# Mutating a minibinder against HdeA

The target is the acid stress chaperone HdeA from Alphaproteobacteria: MPMRNSLFVLLSLVMAAGAASAEEASVDLAGIGGRTCAYWLSSRDHRQEGTVWIYGFWSGLNYVAVSSQQDQSKANDATMIAAVEAACKGKPSRILATAAWSAYIDSSGK

The starting design is a helical minibinder of 74 residues: DKAALKRIYEKALEIVKKLKARAVPKDAPVYDSVIKEIEEALKAVEKGEFTDDEEDKLVLKLLYVKYILLLLPQ

The two are predicted to dock like this:
């Protein structure tokens, strides 16, 4: 009985450590990419700021794709922004980065 | 739309599984957690129960598993 209780304590500590590590997997977004799609589309100035942000974000996603043997997006600039705008209009409450990422994934390998 | 969500997150699942195959062992729990969340998201998509808030949280975790932070040599 006492030996089994000691084993349970050790196993619990190991599992707790692993669980805490997994729960912290997230990214903080800088700039307008952390704002909603509605915010990006709300004015000409926000659209211009978000468009520049999207260019940088997709360039980074292409870098990651090449570095990790994934398909890059082959969309040109106009197609890229149109795809992100369409994704945003369909779900305006999402954050801009989500719409931009989802449009990127959908365009990859084309 | 359900078809678009399914297409996007099935592709995301494939990508994360490939990244896990190349990950150092200490990162495996993070990849497993994200894989499980994508699988649960796909079930929710089929039921029409996948919310925008849930999608935003999932994408932030996907970005963490080295889409943005680097796939530089370890």
């Amino acid at each position: 009985m006492p030996m089994r209780n000691s084993l349970f304590v050790l196993l619990s500590l190991v599992m707790a450590a692993g669980a805490a590590s997994a729960e912290e997997a997230s990214v903080d977004l800088a700039g307008i990419g952390g704002r909603t799609c509605a915010y990006w589309l709300s004015s000409r100035d926000h659209r211009q700021e978000g468009t520049v942000w999207i260019y940088g974000f997709w360039s980074g996603l292409n870098y990651v794709a090449v570095s990790s043997q994934q398909d890059q997006s082959k969309a040109n600039d106009a197609t890229m922004i149109a795809a992100v705008e369409a994704a945003c209009k369909g779900k305006p409450s999402r954050i801009l980065a989500t719409a931009a990422w989802s449009a990127y994934i959908d365009s990859s390998g084309k | 739309d359900k078809a678009a969500l399914k297409r996007i997150y099935e592709k995301a699942l494939e990508i994360v599984k490939k990244l896990k195959a190349r990950a150092v062992p200490k990162d495996a729990p993070v990849y497993d957690s994200v894989i499980k969340e994508i699988e649960e998201a796909l079930k929710a998509v089929e039921k029409g129960e996948f919310t925008d808030d849930e999608e935003d949280k999932l994408v932030l975790k996907l970005l963490y598993v080295k889409y943005i932070l680097l796939l530089l040599p370890q």

The site on HdeA combines a hydrophobic surface (V27, L29, F57, W101, I105) with charged residues (K91, R94, D106) and a polar stretch from S67 to Q70. The binder meets it with helices 1 and 3.

The structures and binding effects described here come from a prediction model, so they are plausible guesses rather than measurements. Each variant is built on the baseline, the best design so far, and mutations always refer to the binder.

## E10->K + L63->M + Y67->F

This variant underperforms the starting design in silico. On helix 3, L63 originally rests against target V27 and F57, and Y67 against target V64, while E10 on helix 1 has no steady partner. The variant cannot be placed reliably, so its contacts offer no explanation.

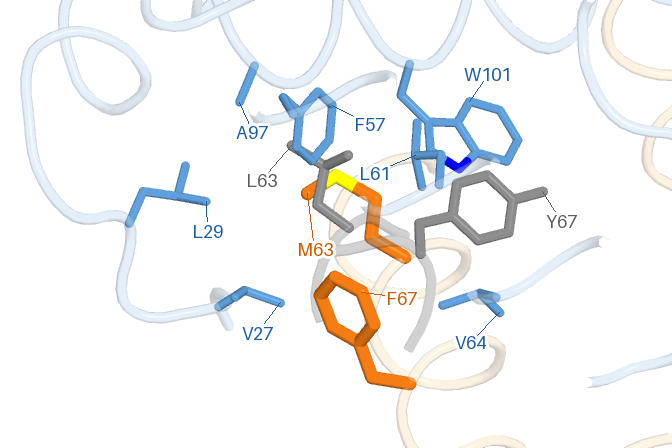
L63->M and Y67->F near target V27, F57 and V64, with old side chains in gray, new ones in orange and target residues in blue. Here and below, any dashes link polar atoms that lie close in one sampled model; the description keeps to bonds found in a majority of the models.

## R7->K + E55->I + L63->K

Predicted binding is sharply reduced. In the baseline, R7 forms a salt bridge with target D106, and E55 with target K91 and R94. No dependable pose emerges for the variant, but isoleucine cannot keep E55's charge pairing, and lysine at 63 would bring a charge onto a hydrophobic surface. Either could be costly.

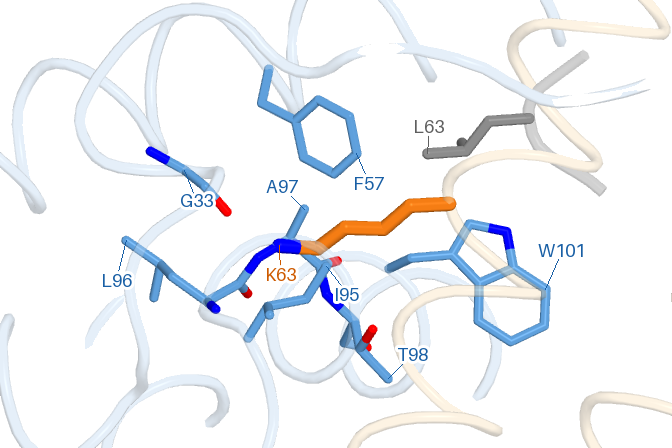
L63->K near target F57, T98 and W101, with the variant laid onto the baseline's pose.

## A44->K + L62->I + L69->Y

These mutations are predicted to be beneficial, and all three enter the baseline. L69 on helix 3 has no lasting contact, whereas tyrosine lies against target S67 and S68 and hydrogen bonds to the S67 backbone. A longer side chain with a polar tip plausibly suits this stretch.

I62 keeps leucine's contact with target W101, and position 44 on helix 2 stays off the interface. Tyrosine is the most visible explanation, though its effect is not isolated.

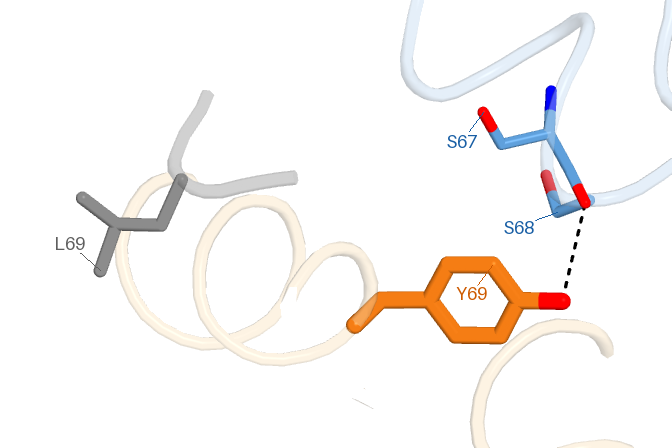
L69->Y beside target S67 and S68, with the old binder laid onto the new pose.

## L63->F + Y67->F

The pair is predicted to be strongly deleterious, and the binding geometry becomes uncertain. Y67 has no steady contact in this baseline, while L63 sits against target V27 and F57. Phenylalanine may be too bulky for that spot, although losing the hydroxyl at 67 could also matter.

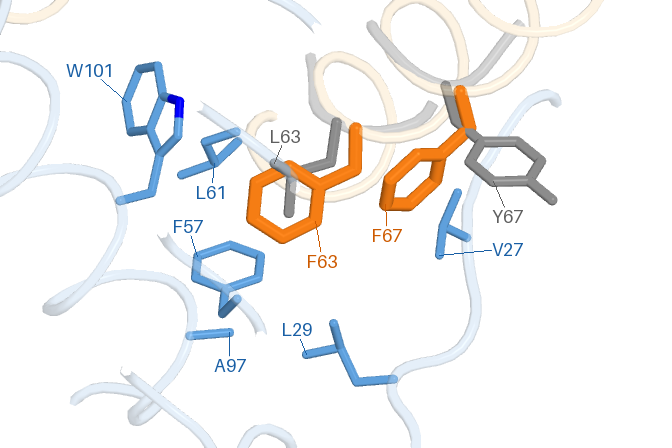
L63->F and Y67->F with target V27, F57, L61 and W101.

## E55->V + L60->D + K61->A

This combination underperforms badly in silico and yields no trustworthy pose. Valine cannot reproduce E55's salt bridges to target K91 and R94. Aspartate puts a charge where L60 meets the hydrophobic target residues V27 and L29. K61 only grazes target A25 and S26, making the other two mutations likelier causes.

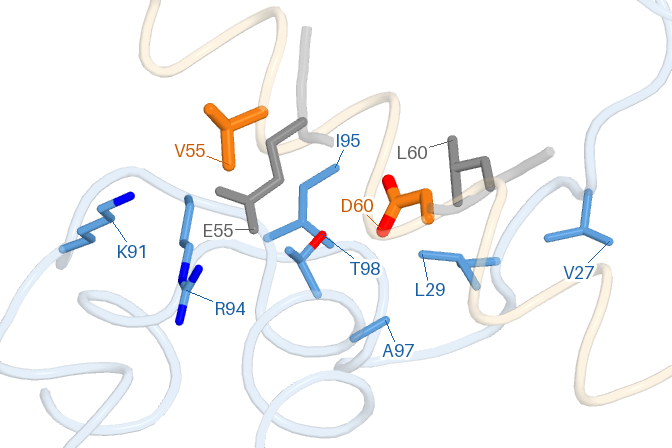
E55->V and L60->D near target K91, R94, V27 and L29, with the variant laid onto the baseline's pose.

## I62->E + L63->I

Here predicted binding falls steeply. Position 62 still touches target W101, and 63 still touches target V27 and F57. However, the backbone hydrogen bond between binder L60 and target V27 disappears, as does binder K66's bond to the target K110 backbone. A carboxylate against tryptophan, or a differently branched side chain at 63, may shift how helix 3 sits.

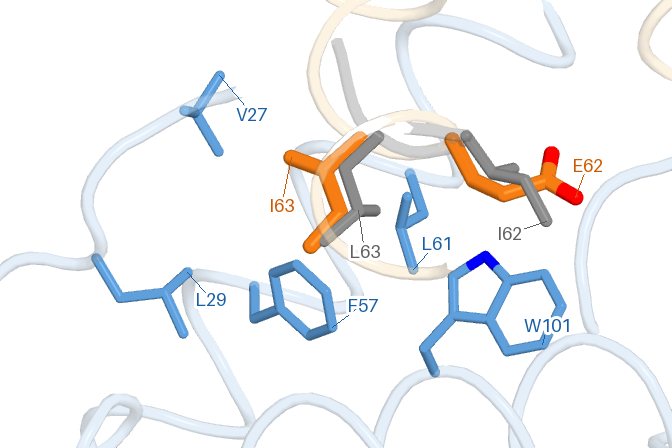
I62->E and L63->I among target V27, F57 and W101.

## A4->K + L60->G + L70->P

Together these are predicted to be very harmful. A4 has no regular partner, L60 contacts target V27 and L29, and L70 contacts target Y63 and V64. With no reliable structure for the variant, the cause is a guess: glycine and proline both tend to destabilize helices, and here both land in helix 3.

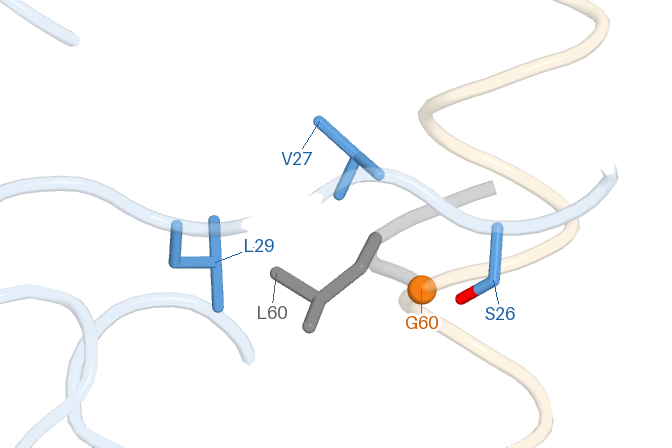
L60->G beside target S26, V27 and L29.

## V30->W + V59->M + Y64->W

The variant falls far short of the baseline in silico. V59 normally nestles against target T98 and W101, Y64 lies along target A25 to V27, and V30 on helix 2 has no stable contact. The larger side chains may crowd the interface, but the model offers no firm pose to check this against.

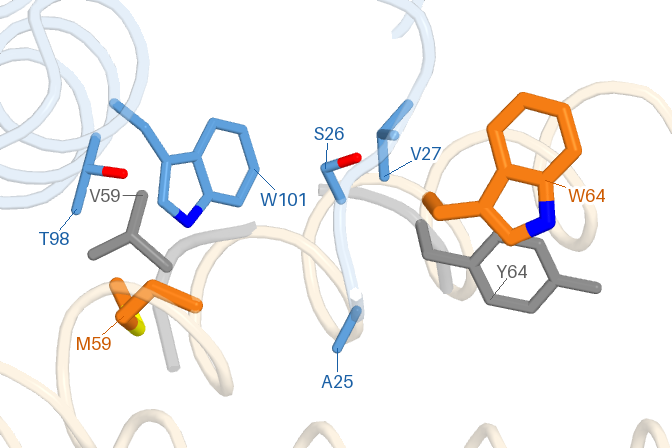
Y64->W and V59->M with target A25, S26, V27, T98 and W101.

## L60->G + K66->Q

Predicted binding is improved, and this pair is carried forward. On helix 3, Q66 stays against target V64 and trades lysine's hydrogen bond to the target K110 backbone for one to target W101. Binder L63 also gains contact with that tryptophan.

G60 gives up leucine's packing but keeps the backbone bond to target V27 and adds one to target S26. Glycine is evidently tolerable here, which casts suspicion on L70->P in the earlier variant containing it.

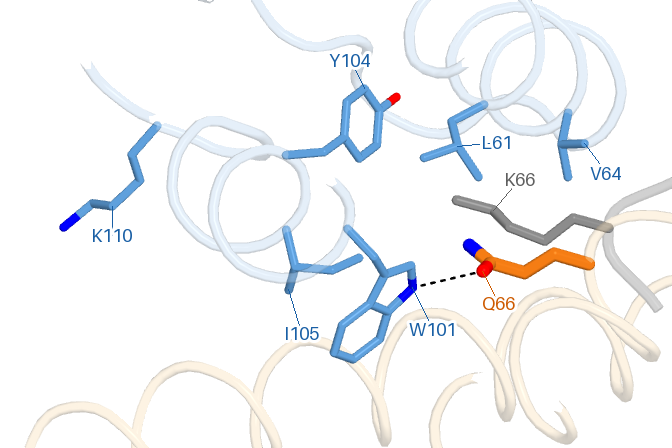
K66->Q near target V64, W101 and K110.

## A4->K + L5->E + E10->K

This trio on helix 1 outperforms the baseline in silico and replaces it. None of the original residues holds a steady contact. Now K4 forms a salt bridge with target D106 and E5 with target K91, while K10 remains unengaged. Matching the charges around the hydrophobic surface probably accounts for the gain, though the individual contributions cannot be separated.

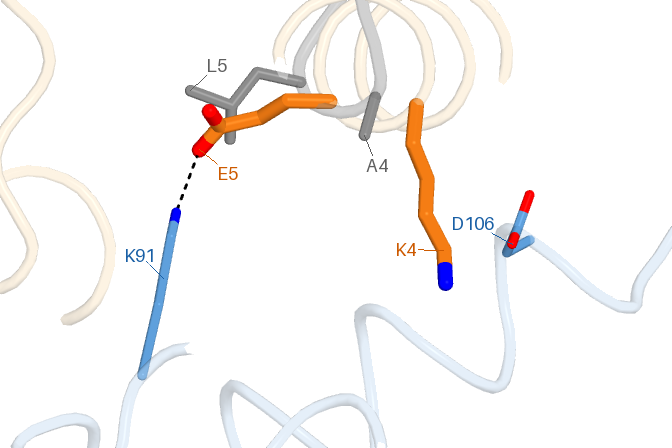
A4->K and L5->E with target D106 and K91.

## K11->E + R22->E + E55->Q

These charge changes are predicted to be highly deleterious. E11 still touches target I105 but lacks lysine's hydrogen bonds to the backbone of target D106 and S108. E22 loses arginine's contact with target S68 and Q69. Q55 keeps only a hydrogen bond to target R94 in place of salt bridges to it and K91. Any of these losses could contribute.

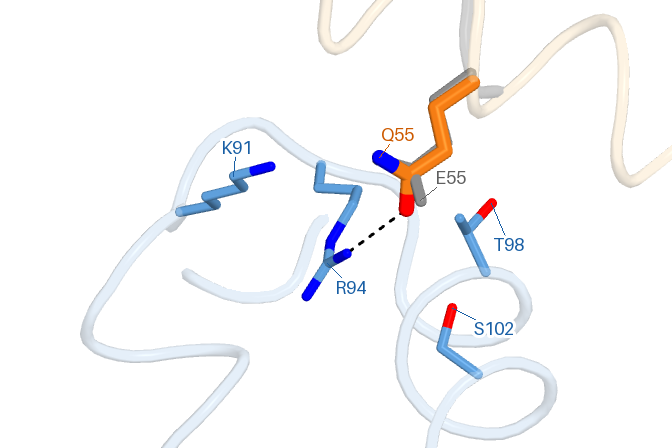
E55->Q near target K91, R94 and T98.

## I15->L + V59->H

Predicted binding is reduced. Histidine retains valine's contacts with target T98 and W101, reaches target A97 and hydrogen bonds to T98. Meanwhile, L15 keeps a backbone bond to target Q70 but loses the packing there, and binder K4 and D52 lose polar links to target D106 and S93. New local contacts may come at the expense of fit elsewhere.

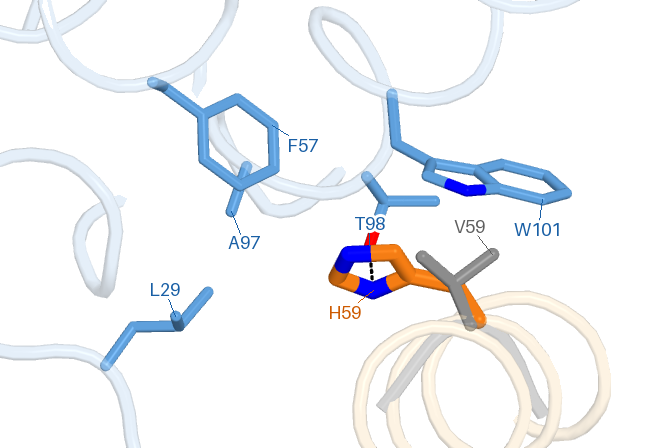
V59->H among target A97, T98 and W101.

## K11->L + L19->I + R22->L

The net effect is predicted to be neutral, so the baseline stays. Along helix 1, L11 gives up lysine's hydrogen bonds but touches target I105 and G109, I19 settles against target S68, and L22 preserves contact with target S68 and Q69. Packing may offset the lost bonds, and positive charge at 11 and 22 appears dispensable in this combination.

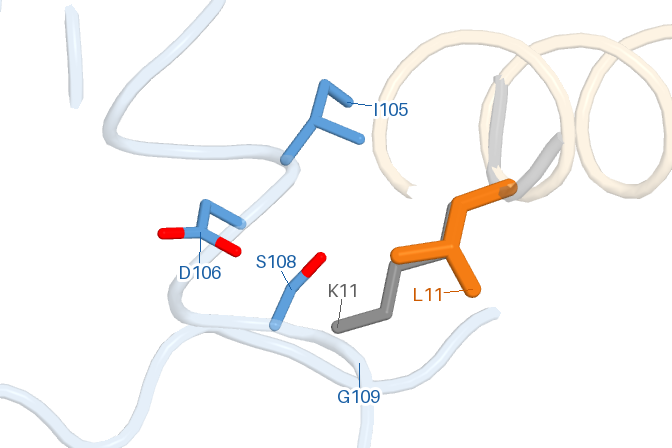
K11->L beside target I105, D106, S108 and G109.

## I8->L + K61->M + Y69->L

In silico, this variant underperforms by a wide margin. L69 still touches target S67 and S68 but cannot make tyrosine's hydrogen bond. M61 loses a backbone bond to target S26. On helix 1, L8 contacts target S102 instead of D106, and binder R7 loses its salt bridge to that aspartate. Several small disruptions may be adding up.

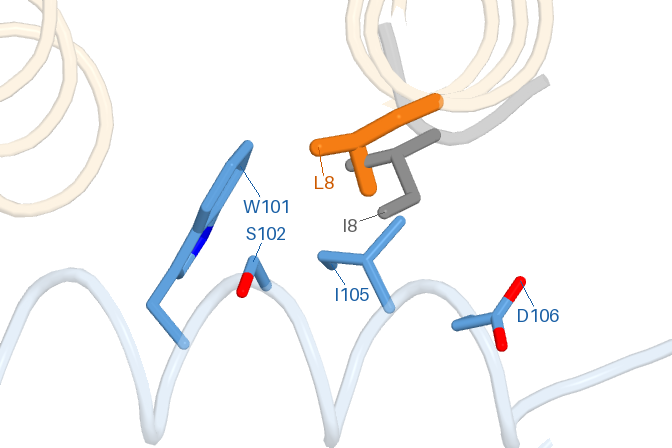
I8->L with target W101, S102, I105 and D106.

## I8->Y + L19->S + L63->S

Predicted binding drops heavily, and no convincing complex forms. I8 normally fits against target W101, I105 and D106, where tyrosine may be too large. Serine at 63 would remove much of the hydrophobic surface facing target V27, F57 and W101. L19 only brushes the target, so it is a less obvious suspect.

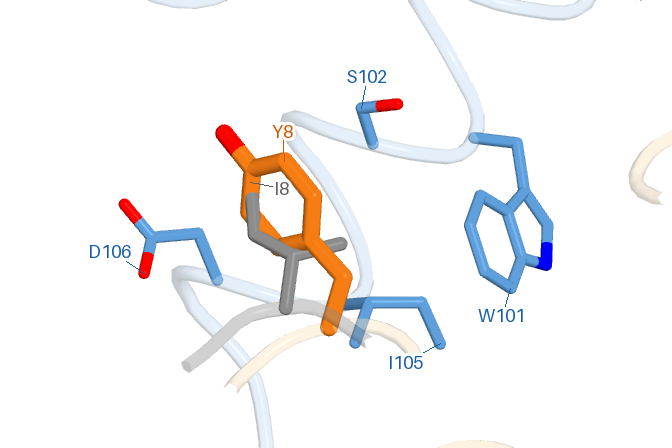
I8->Y near target W101, I105 and D106.

## A12->Q + D56->E

Lengthening these two side chains is predicted to be very harmful. D56 on helix 3 hydrogen bonds to target T98 and the target I95 backbone. Glutamate still touches I95 but loses those bonds, suggesting that reach matters as well as charge. Q12 gains a hydrogen bond to target Q70, yet may crowd the spot where alanine meets target W101.

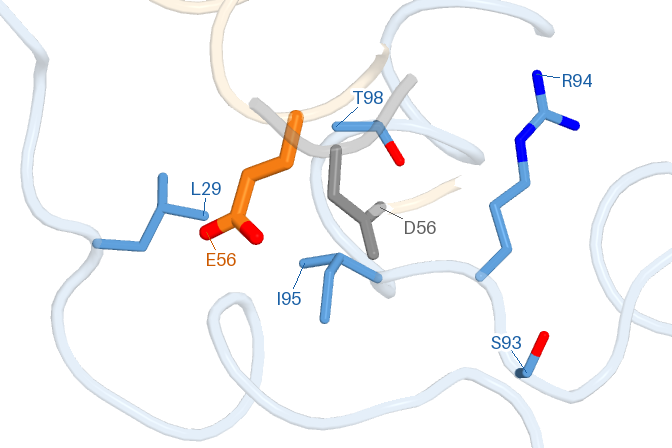
D56->E beside target R94, I95 and T98.

## G60->V + L72->Q

These mutations are predicted to be helpful, and both join the baseline. V60 keeps the backbone bond to target V27 and replaces glycine's bond to target S26 with packing against S26 and L29. Position 72, in a loop, has no steady contact before or after. Restoring a hydrophobic side chain at 60 is the likelier explanation, though it is not tested alone.

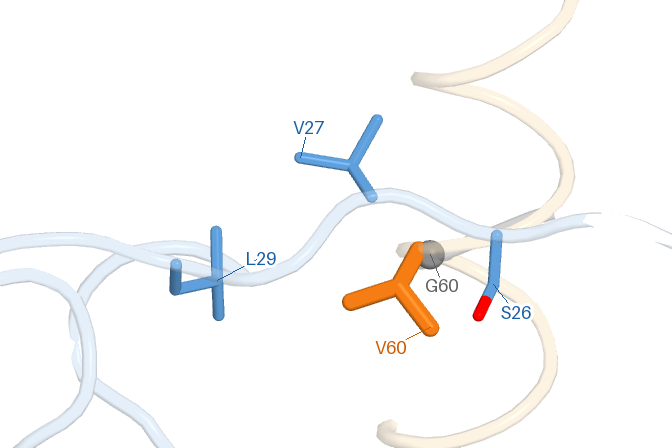
G60->V with target S26, V27 and L29.

## V59->Y + I62->V

The variant underperforms severely in silico. Both positions still touch target W101, and Y59 also reaches target A97. But binder I8 loses contact with W101, and binder K4 loses its salt bridge to target D106. As with histidine, a ring at 59 may disturb helix 1, and the smaller residue at 62 could add to the cost.

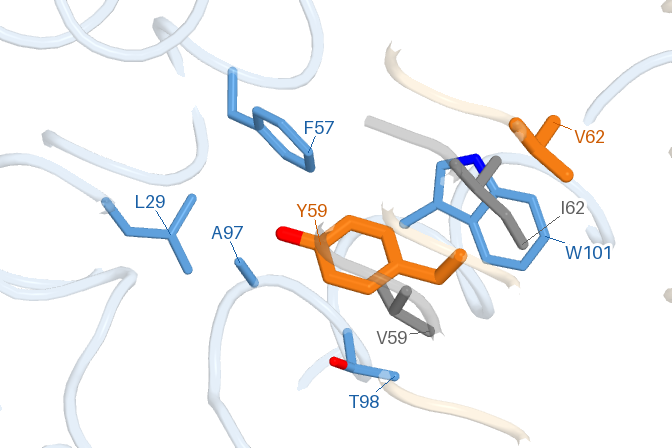
V59->Y and I62->V near target A97, T98 and W101.

## P29->M + Y69->E

Predicted binding is essentially unchanged, and neither mutation is kept. Position 29 on helix 2 remains off the interface. E69 loses tyrosine's contacts with target S67 and S68, while binder R22 picks up a hydrogen bond to the S67 backbone. That may compensate, and it suggests tyrosine at 69 is not essential.

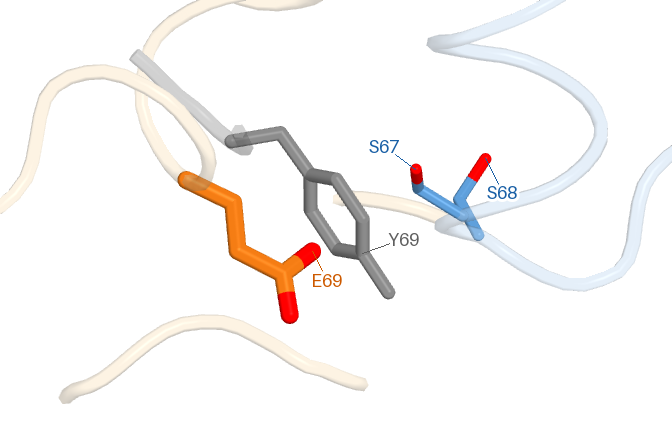
Y69->E beside target S67 and S68.

## The final design

The best design is the baseline reached with G60->V + L72->Q: DKAKEKRIYKKALEIVKKLKARAVPKDAPVYDSVIKEIEEALKKVEKGEFTDDEEDKLVVKILYVQYIYLLQPQ

It far outperforms the start in silico, with a confidently predicted interface. Relative to the start, it carries A4->K + L5->E + E10->K + A44->K + L60->V + L62->I + K66->Q + L69->Y + L72->Q.

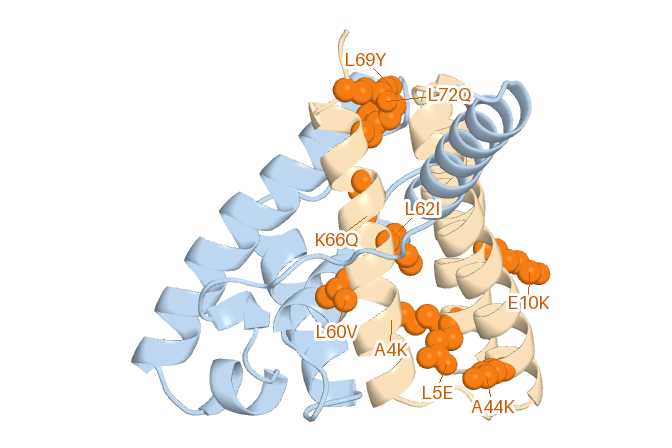
The final complex, with the target in pale blue, the binder in pale orange and side chains that differ from the start as orange spheres.

## What HdeA wants from a binder

The predictions favor compact hydrophobic side chains around target W101: binder I8, A12, V59, I62 and L63, with Y9 alongside and Q66 supplying a hydrogen bond. L63 also meets target V27 and F57, and every variant replacing it underperforms, though always with other mutations present. Binder position 60 bonds to target V27 through its backbone, and valine there adds packing against target L29.

Around that core, the predictions favor complementary charges: binder K4 and R7 facing target D106, and binder E5, D52 and E55 facing the target's K91 and R94 patch. The short aspartate at binder position 56 appears well suited to target I95 and T98. Binder positions 11, 22 and 69 allow more variety, depending on what changes with them.

The modelled results argue against rings at binder positions 8, 59 and 63, charges at 60, 62 and 63, removing the acid at 55, and proline within helix 3. They favor additions that leave the existing fit intact over extra contacts that displace it.